A methionine flanked by a leucine and an aspartate on a beta strand marked this site on the target, a 2'-5' RNA ligase family protein. The binder was a nanobody, and numbering here runs sequentially along each chain.

Target: MDPSPAPLRTPPAPFIVTAELPEDIFAWSNGLRAEHFPPERNWLKAHVTLFHSFAPSLRDELPRFLARMAGEFAPPRAQVNGLMDLGQGTALAIRSSQMLAVRDMIAEHFWDMLTKQDQGGKLLHITIQNKVDRKTALALQQQLAPRLSLRDFAFTGLGLHIYRNPHWEAVGVWKFRGKHSA

Starting nanobody: QVQLVESGGGLVQAGGSLRLSCAASGNSFEILSMGWYRQTPGSQRELVATISAENGNFAGNTNYVDSVKGRFTISGDNAKNTVYLQMSSLKPEDTAVYYCNLKLIHRSNGVTLYYWGQGTQVTVSS

All structures and binding outcomes here were computed, not measured. In the starting model, binder Thr112, Tyr114 and Trp116 paired backbone to backbone with target Asp85, Leu83 and Asn81, laying the end of CDR3 along that strand. Each mutant was built on, and compared with, the best design so far.

The first mutant combined Y114S and Y115N. Binder Tyr114 had touched target Leu83 and Gln141, and Tyr115 target Asn81. Under these mutations, predicted affinity fell sharply. No reliable pose emerged, perhaps because small polar groups could not replace the rings' packing.

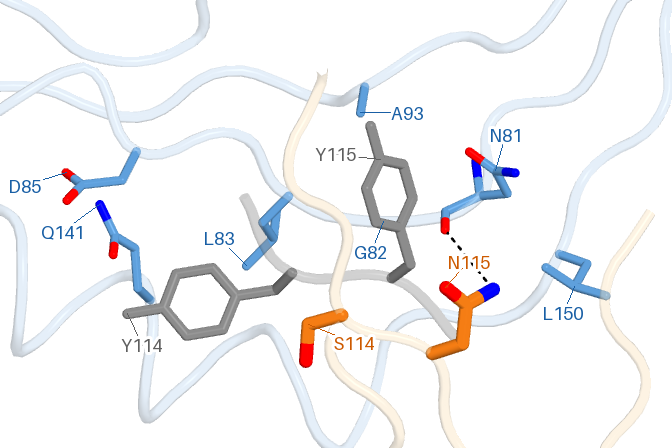
Y114S and Y115N near target Asn81, Leu83 and Gln141, with old side chains gray, new ones orange and target residues blue. Only one of the repeated predictions is pictured each time, with dashes for its possible hydrogen bonds; only those that persist from model to model count as bonds in the text.

N57I changed a CDR2 residue with no steady contact, and L113V shortened a side chain resting on target Met84. Given the pair, the model expected improved binding, and both were kept. Binder Val113 still met the methionine, Ile57 stayed uninvolved, and Tyr114 lost its hydrogen bond to target Gln141. These contacts did not explain the gain.

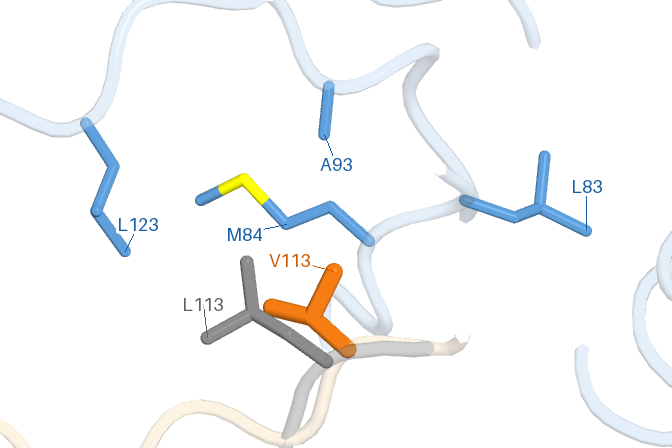
L113V near target Leu83, Met84, Ala93 and Leu123.

L104P altered a CDR3 leucine without a lasting target contact. What it produced was much weaker predicted binding. The complex became uncertain, possibly because proline, with its restricted backbone and missing amide hydrogen, distorted the loop.

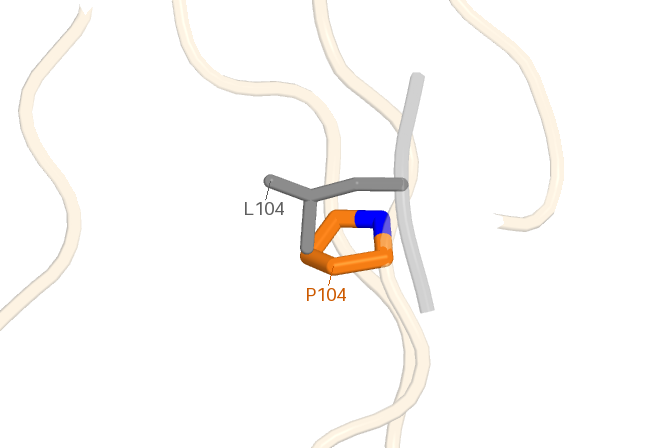
L104P, with no target residue close enough to draw.

Next came N101T, at a noncontacting position, and T112Y, where the backbone bonded to target Asp85. Under these, modelled affinity dropped. Binder Tyr112 added packing on that aspartate and Arg45 reached target Ser149, but binder Tyr114 stopped packing against target Leu83, plausibly a poor trade.

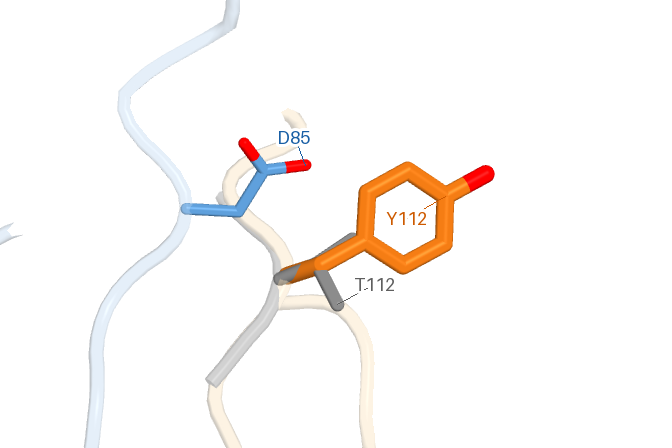
T112Y beside target Asp85.

V111Y and Y114G changed the residues lying against target Met84 and Leu83, respectively. Given both, the model expected greatly diminished binding. It could not place the binder confidently. Glycine probably removed packing and loosened the strand, though the bulkier Tyr111 may have contributed.

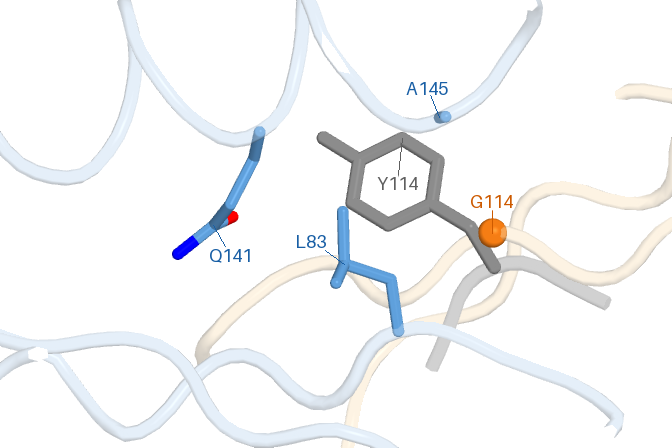
Y114G overlaid on the earlier pose, near target Leu83, Gln141 and Ala145.

Y114W and Y115H exchanged the rings over target Leu83 and Asn81. The result was weaker predicted binding. Binder Trp114 kept its leucine contact and His115 hydrogen-bonded to the asparagine, but Val113 left target Met84. Differently sized rings may have shifted the strand.

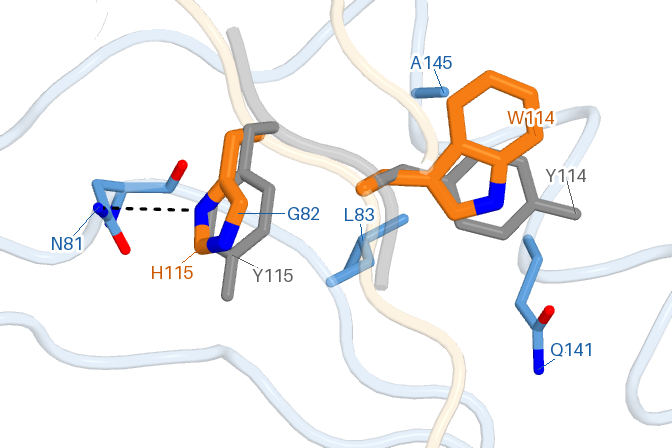
Y114W and Y115H near target Asn81, Leu83 and Gln141.

N109D changed a residue grazing target Leu123, while Y115S removed the ring on target Asn81. Under this pair, computed affinity plunged. No dependable pose remained; lost aromatic packing was a likely cause, although the added charge could also have mattered.

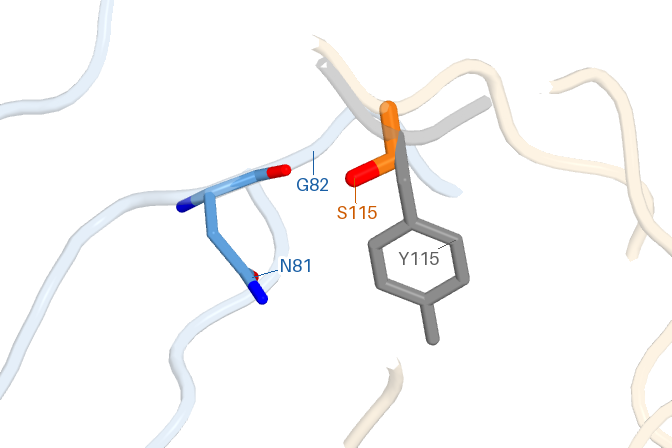
Y115S overlaid on the earlier pose, near target Asn81 and Gly82.

Y114K alone replaced the tyrosine lying on target Leu83. Given lysine there, the model expected far poorer binding. It found no convincing arrangement, suggesting that a flexible, charged chain could not stand in for a ring against this leucine.

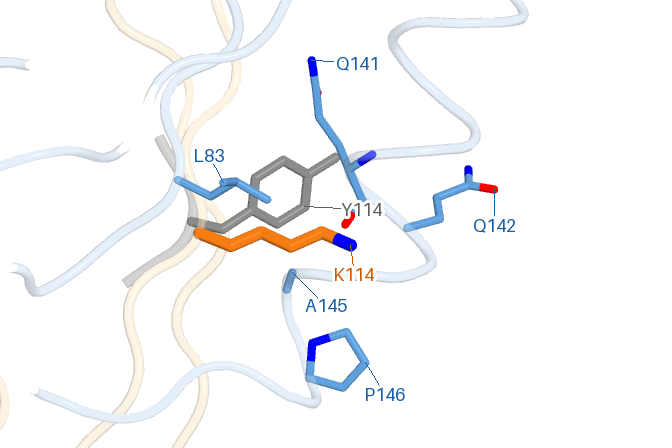
Y114K overlaid on the earlier pose, near target Leu83, Gln141 and Ala145.

T112I and Y115F removed hydroxyl groups from the binder residues facing target Asp85 and Asn81. What they produced was much weaker modelled binding. Yet Ile112 added packing on target Asp85, and Phe115 reached target Ala93, with the old contacts retained. The contacts did not account for the loss, and neither mutation could be singled out.

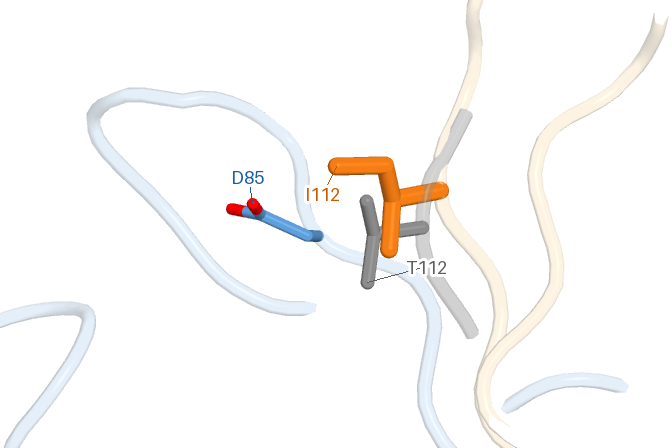
T112I beside target Asp85.

V111P and V113K replaced both valines touching target Met84. Under them, predicted affinity fell steeply. The pose was unresolved. Proline may have disrupted strand pairing, and lysine would have brought charge to a nonpolar patch.

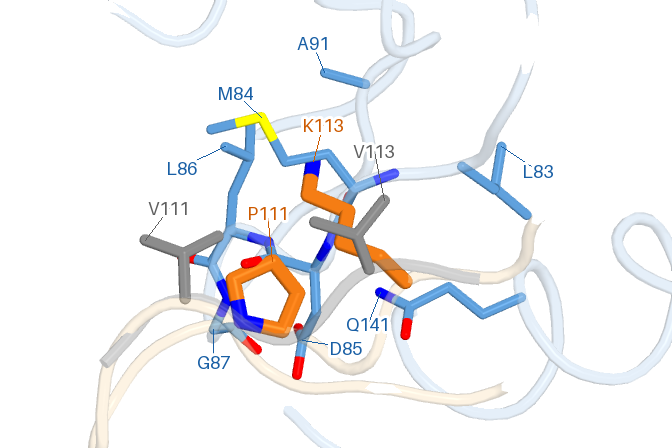
V111P and V113K overlaid on the earlier pose, near target Leu83, Met84 and Asp85.

N109S altered the light contact with target Leu123, and Y114N the ring on target Leu83. Given these, the model expected severely diminished binding. No trustworthy complex formed, consistent with the earlier small or polar replacements at binder position 114.

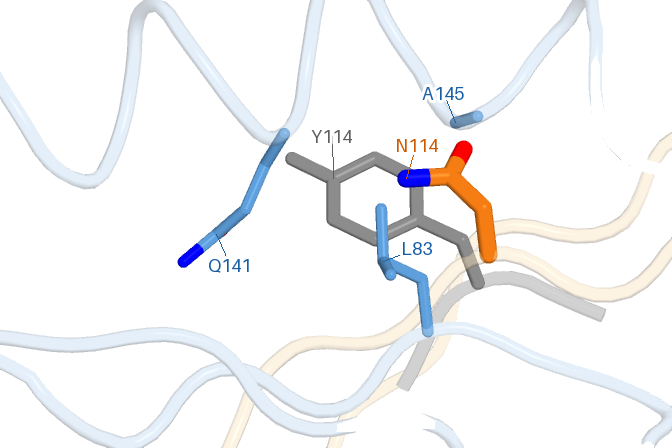
Y114N overlaid on the earlier pose, near target Leu83, Gln141 and Ala145.

T112R and Y114F changed the backbone partners of target Asp85 and Leu83. They produced tighter predicted binding, and both were carried forward. The pairing survived, binder Phe114 lay against target Leu83 and Gln141, and binder Gln44 gained contact with target Pro146. The ring apparently sufficed without its hydroxyl. Binder Arg112 sat near the similarly charged target Arg134, so simple charge attraction was a doubtful explanation.

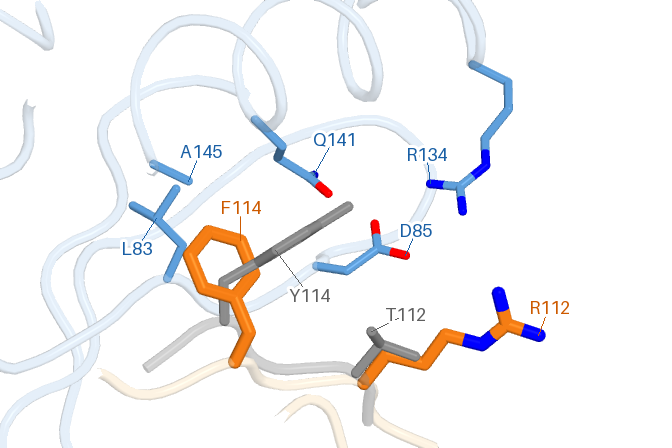
Y114F and T112R near target Leu83, Asp85, Arg134 and Gln141.

N109H alone replaced the asparagine that brushed target Leu123. Under it, predicted affinity rose, making this the best design so far. Binder His109 nestled against target Gly121 and Leu123 and hydrogen-bonded to the glycine's backbone. That anchor presumably outweighed binder Val111 losing touch with the same leucine.

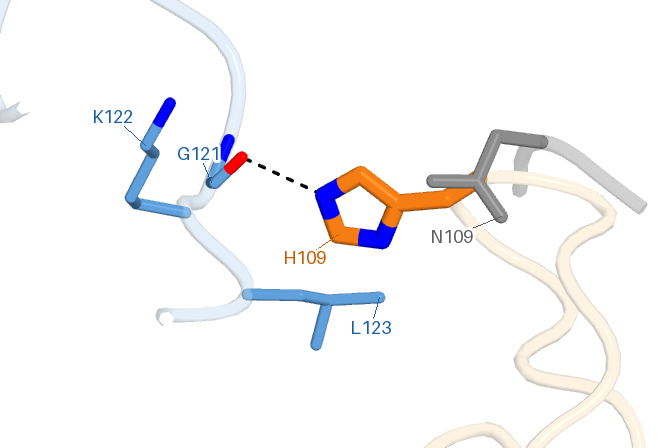
N109H near target Gly121, Lys122 and Leu123.

R112T and F114Y restored the original residues opposite target Asp85 and Leu83. Given this reversal, the model expected diminished binding. The strand pairing held, but binder Gln44 and Arg45 lost contacts with target Pro146, as did binder Tyr99 with target Leu150. The framework may have sat differently.

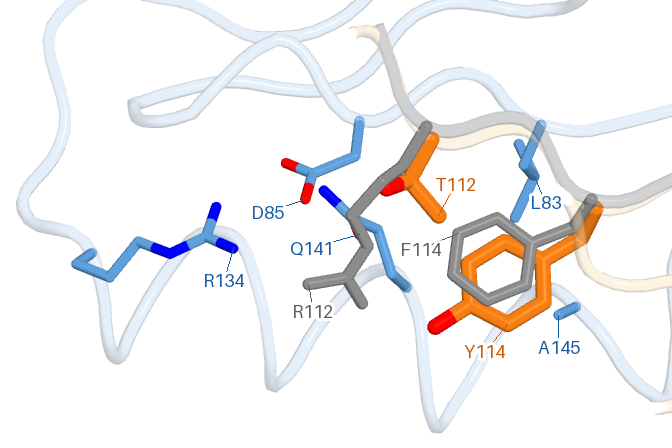
F114Y and R112T near target Leu83, Asp85 and Arg134.

Y115S, now alone, took away the ring on target Asn81. What it produced was far weaker computed binding. Binder Ser115 only skimmed target Asn81 and Gly82. Although binder Arg112 gained packing on target Asp85, contacts with target Gly121, Ala145 and Pro146 were lost, suggesting that the tyrosine steadied the wider interface.

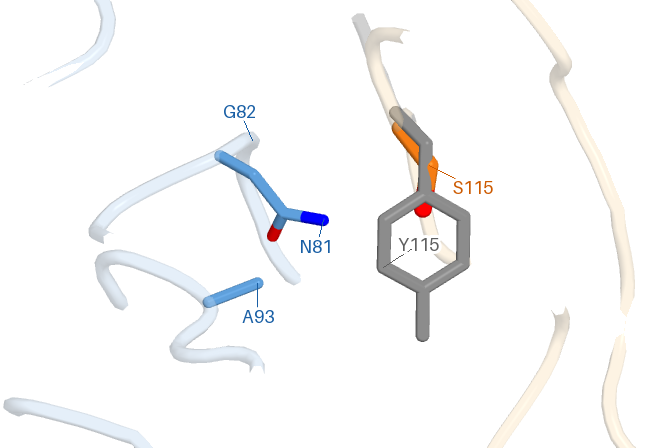
Y115S near target Asn81, Gly82 and Ala93.

H106E and F114I changed the rings resting on target Leu123 and Leu83. Under these, modelled affinity declined. Binder Glu106 kept its contact, while Ile114 retained only the backbone bond, and framework contacts with target Pro146 and Leu150 were lost. Isoleucine perhaps lacked the ring's reach, though its effect was not isolated.

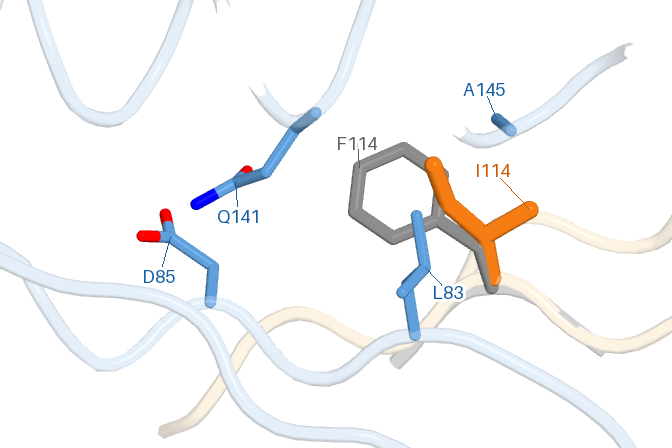
F114I near target Leu83, Gln141 and Ala145.

H109F replaced the histidine bonded to target Gly121, and F114Y added a hydroxyl to the ring on target Leu83. Given both, the model expected essentially unaltered binding, and neither was kept. Binder Phe109 lost the hydrogen bond but covered target Gly121, Lys122 and Leu123, while binder Tyr114 hydrogen-bonded to target Gln141. Gains and losses may have cancelled.

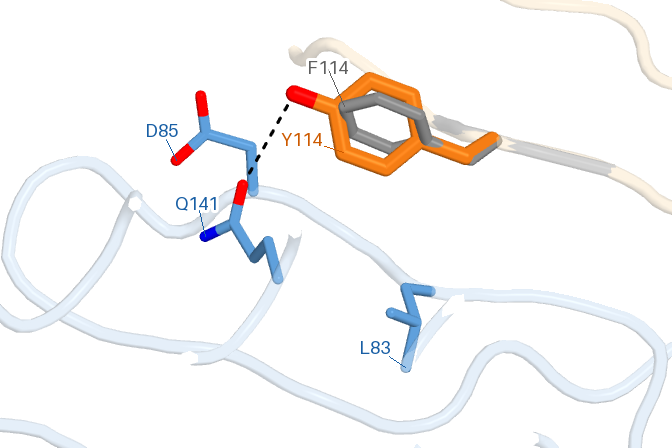
F114Y near target Leu83, Asp85 and Gln141.

The best design overall carried N57I, N109H, T112R, L113V and Y114F. It had a confidently modelled interface and was predicted to bind far better than the start.

Final nanobody: QVQLVESGGGLVQAGGSLRLSCAASGNSFEILSMGWYRQTPGSQRELVATISAENGIFAGNTNYVDSVKGRFTISGDNAKNTVYLQMSSLKPEDTAVYYCNLKLIHRSHGVRVFYWGQGTQVTVSS

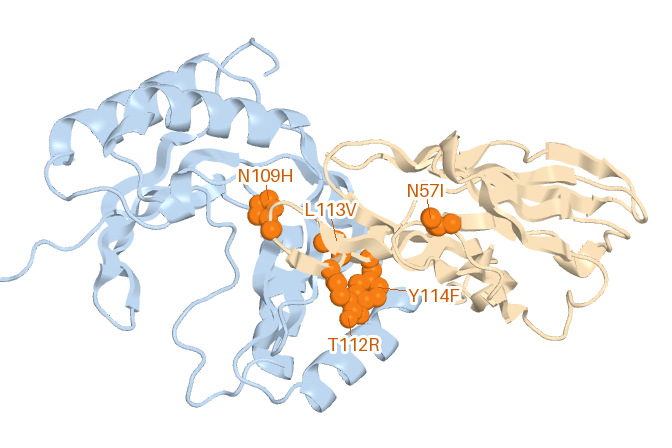
The final complex, with the target pale blue, the binder pale orange and the mutated side chains as orange spheres.

The predictions favored a binder that paired with the target's strand through positions 112, 114 and 116, while its framework rested near target Pro146 and Leu150. They favored phenylalanine or tyrosine at 114 against target Leu83, tyrosine at 115 over target Asn81, and compact nonpolar residues at 111 and 113 around target Met84. Histidine at 109 helped beside target Gly121 and Leu123, where another ring might also serve. Arginine at 112 and valine at 113 were favored only alongside other mutations. The predictions argued most clearly against small polar or charged replacements for the rings at 114 and 115, and against proline at the CDR3 positions tried, even one that made no steady contact with the target.